# Side-chain swaps in a nanobody against a VOC domain-containing protein

The target is a VOC domain-containing protein from Actinomycetota.

Target sequence: MTVQHVLAVVPVSDLENAREWYSRLFDRDPDNNPMPTLVEWQVLAGAWVQVFVDPERAGYAQVNLAVDDLDAAVADVAGRGVEVGETADANKGVRLAPIADPDGNVITLIGGFRPVYDEGR

Starting nanobody, numbered sequentially along the chain: QVQLVESGGGLVQAGGSLRLSCAASGFSVRYYEMAWYRQAPGKEREWVAAILVNPSLTKYADSVKGRFTISRDNAKNTVYLQMNSLKPEDTAVYYCYVDLLDDYWGQGTQVTVSA

Here is the predicted structure of the unmutated complex.
Amino acid sequence: MTVQHVLAVVPVSDLENAREWYSRLFDRDPDNNPMPTLVEWQVLAGAWVQVFVDPERAGYAQVNLAVDDLDAAVADVAGRGVEVGETADANKGVRLAPIADPDGNVITLIGGFRPVYDEGR
Amino acid sequence: QVQLVESGGGLVQAGGSLRLSCAASGFSVRYYEMAWYRQAPGKEREWVAAILVNPSLTKYADSVKGRFTISRDNAKNTVYLQMNSLKPEDTAVYYCYVDLLDDYWGQGTQVTVSA
């Protein structure tokens, strides 16, 4: 199996309401609209967030976005009118800034994320 | 510093009611799925109930459905478990839980239901 892309699906109840909200979160319009019920943003090479109409699953998704400067990212997102929750200090120096979309899906900005652990070399 | 502190446990007769509280600090309960687990003597810890970020999205174990209600007060940063129609098999230590990229547990509160 050779994976070409990773796409995180965020189920929502109303596409236009969610499209507007996520455009404020990402500070740009969707990169693609492949179906009438689906818009998507490429958050980095090979990685996407898909906002998809699925009322039965709306609010169940959690997506983590690791950023290089959490305080700057929180300030930028808040400056665009998106409410950002209190930063929690998790174990191992990781910091979590949670953001709830209109349906209760949670996008968490993560500071201090490490892709490599010392034991793993 | 993330901390969960349960309270409200005690001794109650079968058919009675108790309300458990989980006071959280170091994070806002509004933004996370919160859960209750329980552990009876000699048994494994088992999931009881969960409340998602949308407070109308609640889930229950079959053994407590219709008798227990999970809720949240964001202003007090507290999660509750209302336990009605209690049975002797509900006797356990009840734990509050959150996943913040690692497991966080309270110290637990004892619930004892006498016949």

All structures and outcomes here are predictions from computed models of the interface, not measurements.

## Trial 1: E33R

The predicted affinity of the E33R variant comes out about even with the reference, the best design so far, which for now is the starting nanobody. The binder's Glu33, in CDR1, only grazes the target's Gln62, and arginine does the same. Reversing the charge probably matters little with so little contact. The swap is not kept.

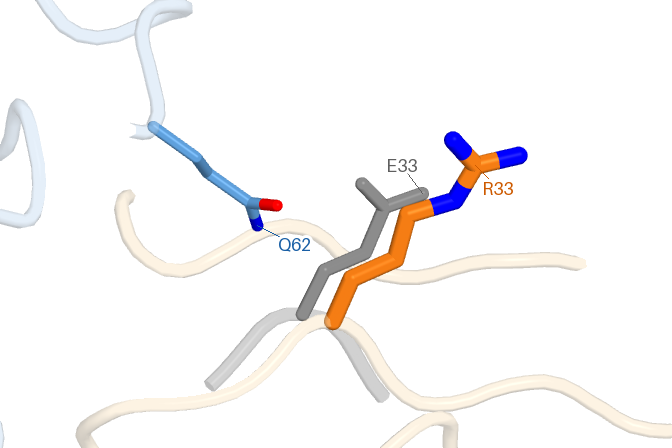
E33R beside the target's Gln62, with the old side chain in gray, the new one in orange and target residues in blue. Each close-up shows one of several predicted models, with close polar atoms joined by dashes; the text counts only contacts that most of the models share.

## Trial 2: S28E and N54F

This variant, with S28E and N54F, is predicted to bind less tightly than the reference. The binder's Ser28 in CDR1 hydrogen-bonds to the target's Glu86, while Asn54 in CDR2 brushes the target's Asp103 and Gly104. The variant cannot be placed reliably. Glutamate could repel Glu86, or phenylalanine could crowd a polar patch, but the two effects cannot be separated. Both swaps are dropped.

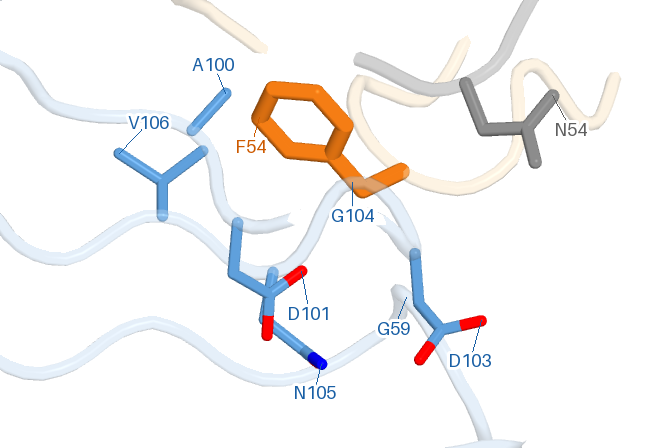
N54F laid onto the earlier design's pose, near target residues including Asp103, Gly104 and Val106.

## Trial 3: Y104F

Next comes Y104F, in CDR3, and the predicted outcome is an improvement. The binder's Tyr104 hydrogen-bonds to the target's Asn91, including its backbone. Phenylalanine gives up those bonds and rests against the target's Ala90 and Asn91. The binder's Asp102 also settles against Asn91, while CDR2 loses contacts with the target's Tyr60 and Gly104.

A snug ring seems to be worth more here than the hydroxyl, which is costly to pull out of water. This variant becomes the reference.

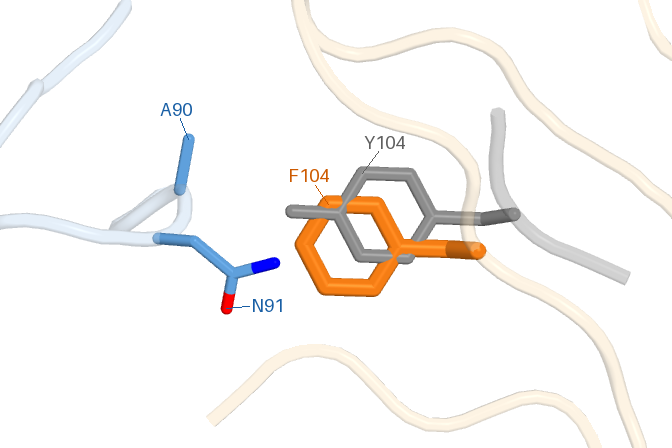
Y104F with the target's Ala90 and Asn91.

## Trial 4: L100S

After L100S, the binder is expected to hold on far more loosely. Its Leu100, in CDR3, lies against Leu96 on a target strand, and the serine variant has no dependable pose. Serine is short and polar, so it probably leaves that greasy surface uncovered. Leu100 stays.

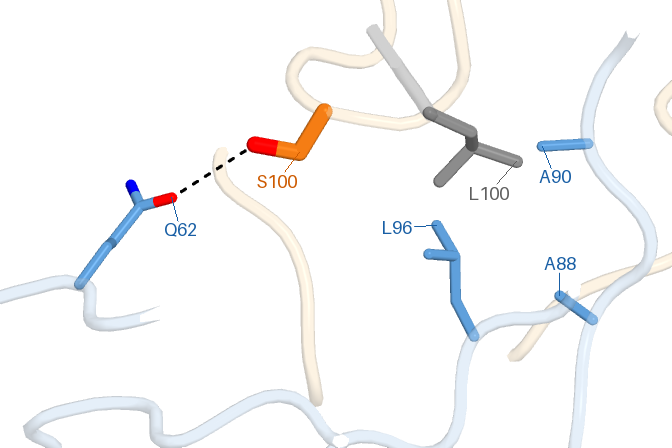
L100S with the target's Gln62, Ala88, Ala90 and Leu96.

## Trial 5: D102H and F104H

The binder bearing D102H and F104H underperforms the reference in the prediction. In the reference's CDR3, Asp102 touches and hydrogen-bonds to the target's Asn91, and Phe104 covers Ala90 and Asn91. The variant's placement is uncertain. Histidine removes a negative charge at one position and makes the ring more polar at the other, and either could hurt. Neither is kept.

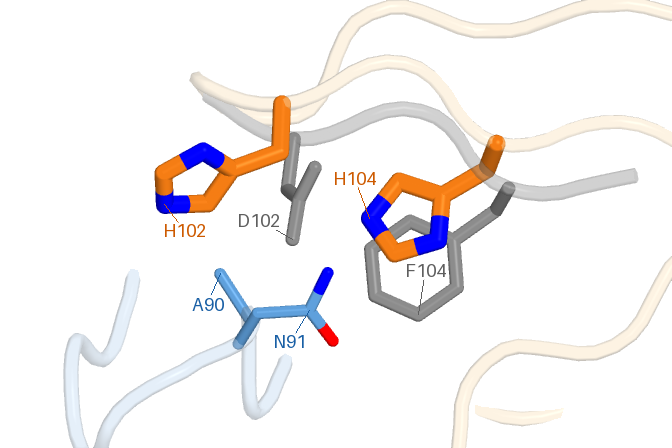
D102H and F104H beside the target's Ala90 and Asn91.

## Trial 6: L101W

With L101W, modelled affinity comes out ahead of the reference. The binder's Leu101, in CDR3, touches the target's Leu96 and Ile110. Tryptophan keeps these, extends to Val94, Phe113 and Tyr117, and hydrogen-bonds to Tyr117. Its broad indole ring, which carries an NH donor, appears well suited to a hydrophobic patch bordered by tyrosine.

Its neighbours adjust too. Leu100 picks up the target's Ala90 and a backbone-to-backbone hydrogen bond with Asn91, and Asp102 trades its earlier bond to Asn91 for one involving backbone. The new reference carries Y104F and L101W.

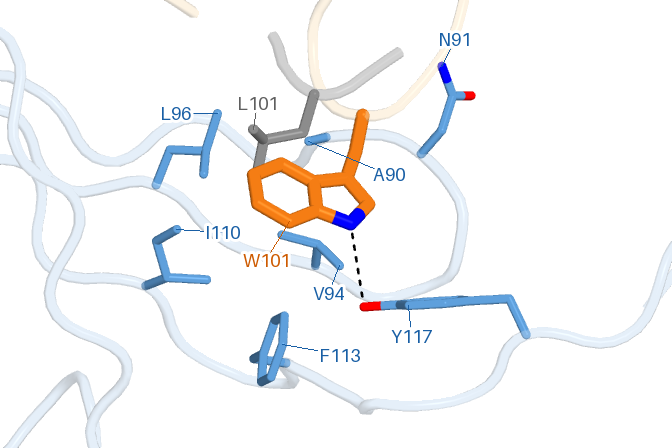
L101W among target residues including Val94, Leu96, Ile110, Phe113 and Tyr117.

## Trial 7: W101I

The W101I variant is predicted to bind far less tightly than the reference. Isoleucine reaches only the target's Leu96 and Ile110, giving up Val94, Phe113 and Tyr117. The binder's Leu100 and Asp102 also lose the contacts they gained when tryptophan arrived. Being hydrophobic is apparently not enough, and the large ring may help seat the surrounding loop. Trp101 stays.

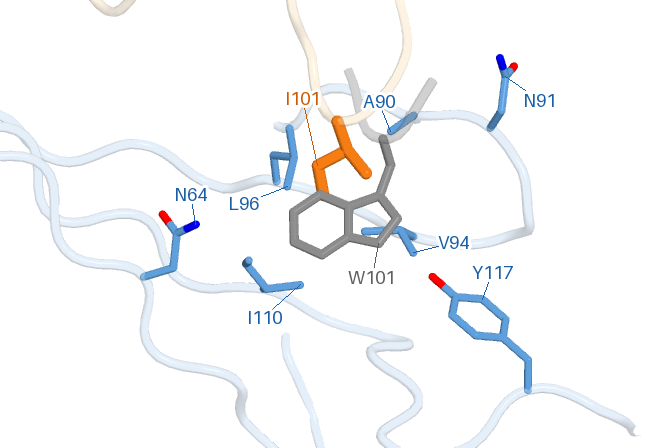
W101I with target residues including Val94, Leu96, Ile110 and Tyr117.

## Trial 8: F104I

The swap here is F104I, and computed binding declines. Where the binder's phenylalanine covers the target's Ala90 and Asn91, isoleucine just skims Asn91. The binder's Asp102 and Asp103 lose backbone hydrogen bonds to Asn91, and Asp102 loses a salt bridge that it makes to the target's Lys92 in the reference.

Regaining the bond from the binder's Ser28 to Glu86 does not make up for this. A flat ring probably fits this strand better than a branched chain, so Phe104 stays.

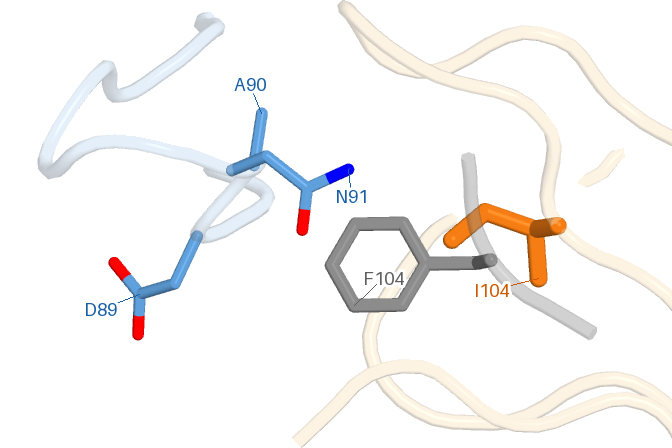
F104I near the target's Asp89, Ala90 and Asn91.

## Trial 9: D102R

After D102R, predicted binding is far weaker. The binder's Asp102 has a backbone hydrogen bond to the target's Asn91 and a salt bridge to Lys92, whereas arginine keeps only a nonbonded contact with Asn91. Hydrogen bonds from the binder's Leu100 and Asp103 to Asn91, and from Trp101 to Tyr117, disappear too, although Tyr31 gains the target's Ile99. A long, positive side chain beside a lysine plausibly unsettles the loop. The swap is dropped.

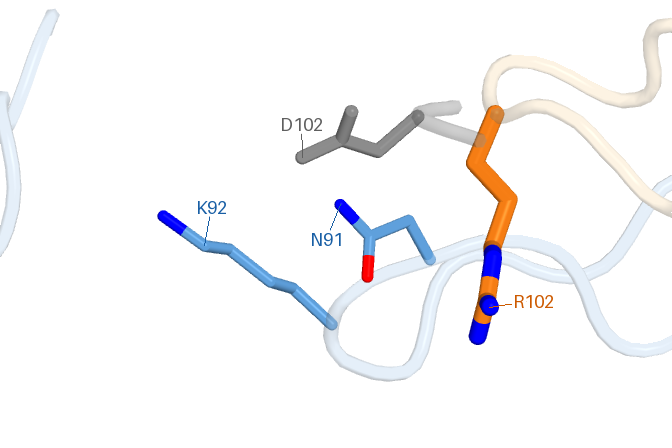
D102R with the target's Asn91 and Lys92.

## Trial 10: W101N

The binder bearing W101N falls far short of the reference in the model and has no well-defined pose. Asparagine can donate a hydrogen bond, as tryptophan does, but it is probably too small and polar to cover the target's Val94, Leu96 and Ile110. The reference is unchanged.

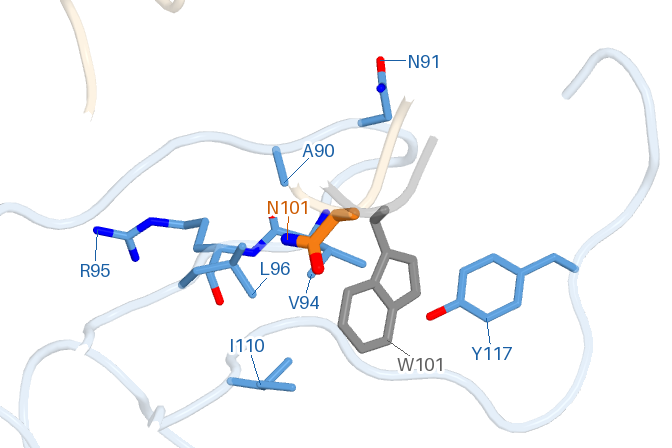
W101N laid onto the earlier design's pose, near target residues including Val94, Leu96, Ile110 and Tyr117.

## Trial 11: W101R

Predicted affinity for W101R comes out far behind the reference, again without a trustworthy pose. Arginine offers length and hydrogen-bond donors, but it would bring a charge into the target's hydrophobic patch. Together with the isoleucine and asparagine results, this suggests that binder position 101 needs a broad, mostly nonpolar surface. Trp101 stays.

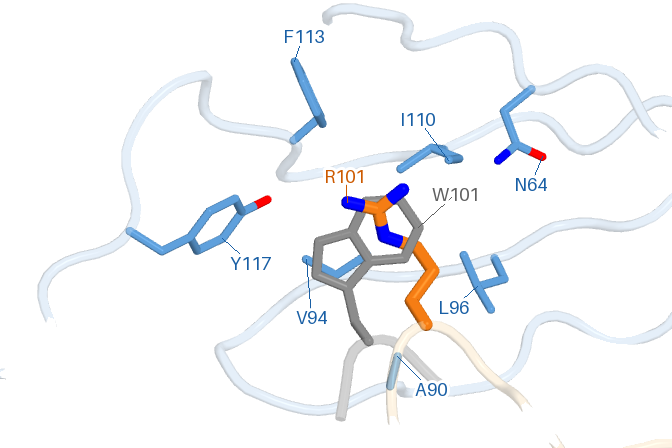
W101R among target residues including Val94, Leu96, Ile110, Phe113 and Tyr117.

## Trial 12: F27L and L57M

With F27L and L57M, the nanobody is predicted to bind more tightly than the reference. Binder position 27, in CDR1, only grazes the target's Glu86 and Ala88 with either side chain. In CDR2, methionine at 57 leans on the target's Tyr60, the same partner leucine has. Elsewhere, Trp101 gains Asn91 but loses Phe113, and Asp102 loses its salt bridge to Lys92.

These contacts do not explain the gain, and neither swap can be credited alone. Both join Y104F and L101W in the new reference.

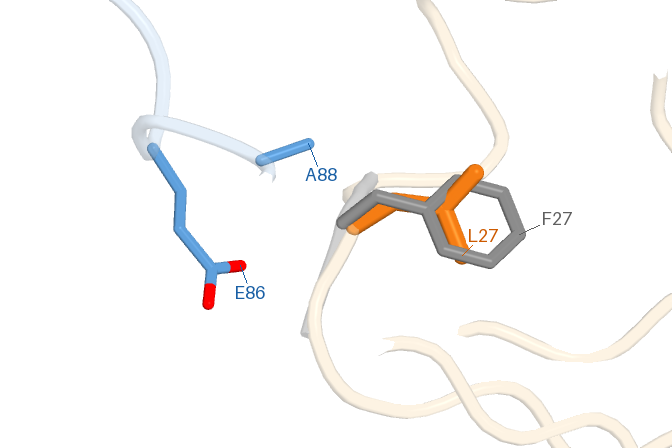
F27L beside the target's Glu86 and Ala88.

## Trial 13: Y31G and W101L

This trial pairs Y31G with W101L, and the computed result is a steep decline. The binder's Tyr31, in CDR1, sits against the target's Gly85, Pro98 and Val106, while Trp101 covers the patch around Leu96. Glycine and leucine strip an aromatic ring from each site, and no reliable pose emerges. Leucine has already fared worse than tryptophan at 101, so the share due to Y31G is unknown. Both are dropped.

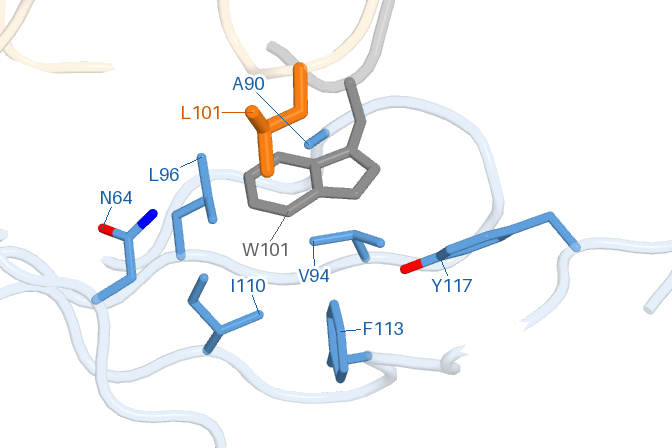
W101L laid onto the earlier design's pose, near target residues including Val94, Leu96, Ile110 and Tyr117.

## Trial 14: D102E and F104L

After D102E and F104L, the binder is expected to bind far more loosely. Its Glu102 still touches and hydrogen-bonds to the target's Asn91, though not through the backbone bond seen with aspartate. Leu104 finds no lasting contact where phenylalanine covers Ala90 and Asn91. The binder's Leu100 loses Leu96 and a backbone bond to Asn91, and Trp101 exchanges Asn91 for Phe113.

Losing the ring fits the F104I result, but the longer acid may contribute as well. Neither swap is kept.

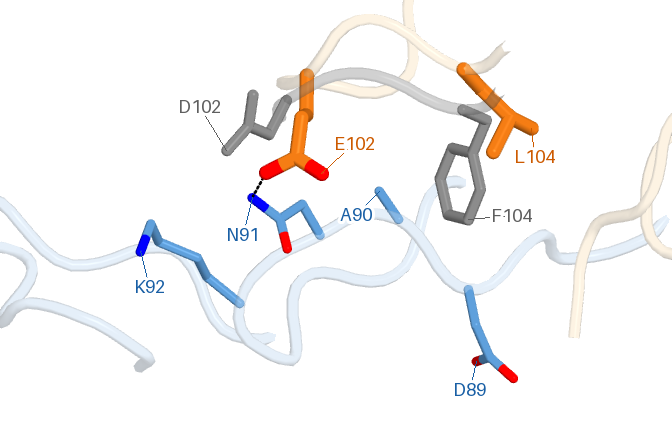
D102E and F104L with the target's Asp89, Ala90, Asn91 and Lys92.

## Trial 15: Y31I

The binder bearing Y31I does far worse than the reference in the prediction, and its position on the target is unresolved. This time Tyr31 changes alone, so the position matters in its own right. Aromatic rings often stack well on proline and lie close against glycine, and branched isoleucine probably cannot do that over the target's Pro98 and Gly85. Tyr31 stays.

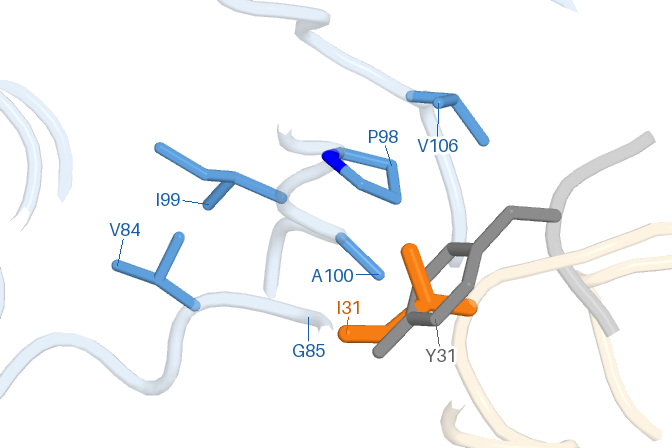
Y31I near target residues including Gly85, Pro98 and Val106.

## Trial 16: L100G

Modelled affinity for L100G lands far behind the reference, with no convincing pose. The binder's Leu100 now touches the target's Ala90 and Leu96 and makes backbone hydrogen bonds with Asn91. Glycine could form such bonds in principle, but it removes the side chain and loosens the loop. As with serine, lost hydrophobic bulk is a likely cause. Leu100 stays.

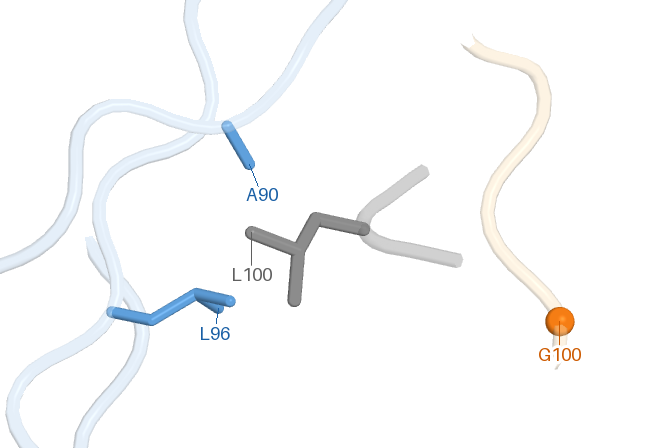
L100G laid onto the earlier design's pose, beside the target's Ala90 and Leu96.

## Trial 17: D102Y

The D102Y variant is predicted to bind less tightly than the reference. Tyrosine lies against the target's Lys92 and gives up aspartate's contact and backbone bond with Asn91. The binder's Trp101 loses Asn91 and Leu96, and Phe104 loses Ala90. New contacts from Tyr31 to the target's Ala100, Tyr32 to Pro98 and Trp101 to Phe113 do not compensate. Every replacement tried at 102 is larger than aspartate, so extra bulk may be displacing the loop. The swap is dropped.

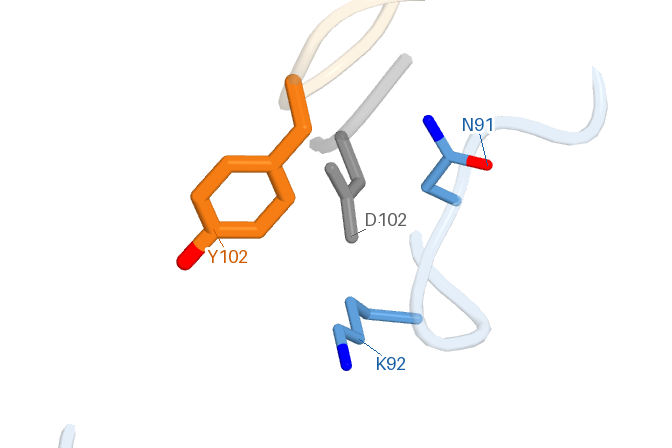
D102Y with the target's Asn91 and Lys92.

## The final design

The best design overall is the one from trial 12, carrying F27L, L57M, L101W and Y104F. It is predicted to bind far better than the starting nanobody, with moderate confidence in the modelled interface.

Final sequence: QVQLVESGGGLVQAGGSLRLSCAASGLSVRYYEMAWYRQAPGKEREWVAAILVNPSMTKYADSVKGRFTISRDNAKNTVYLQMNSLKPEDTAVYYCYVDLWDDFWGQGTQVTVSA

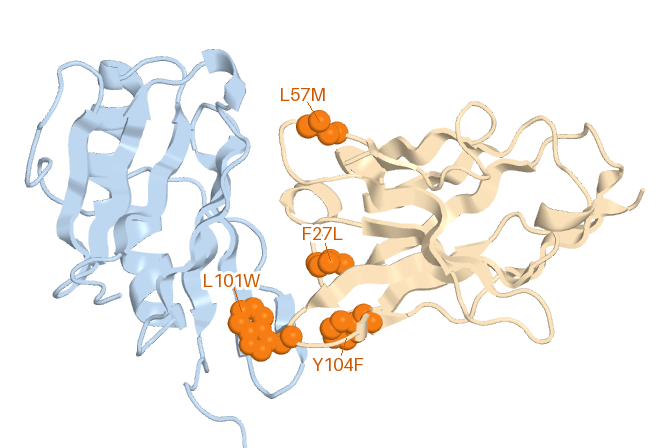
The whole final complex, with the target in pale blue, the binder in pale orange and the side chains that differ from the start as orange spheres.

## What this target wants from a binder

The predictions favor an interface carried mainly by CDR3. Binder position 101 does best with tryptophan, spanning the target's Val94, Leu96 and Ile110 and hydrogen-bonding to Tyr117. Position 100 favors leucine's hydrophobic bulk against Ala90 and Leu96, and 104 favors phenylalanine's plain ring over Ala90 and Asn91. At 102, compact aspartate appears to preserve the loop's backbone bonds to Asn91. Its salt bridge to Lys92 seems optional, since the final design lacks it.

Outside CDR3, the models favor keeping Tyr31 over the target's Gly85, Pro98 and Val106. The binder's Val53 and Met57 add contacts with Gln62 and Tyr60, though the benefit of Met57 is known only together with Leu27.

The predictions argue against shrinking position 100, putting aliphatic, small polar or charged residues at 101, adding bulk or positive charge at 102, and replacing the rings at 31 or 104 with branched chains. New contacts elsewhere do not rescue any variant that loosens CDR3's modelled hold on Asn91.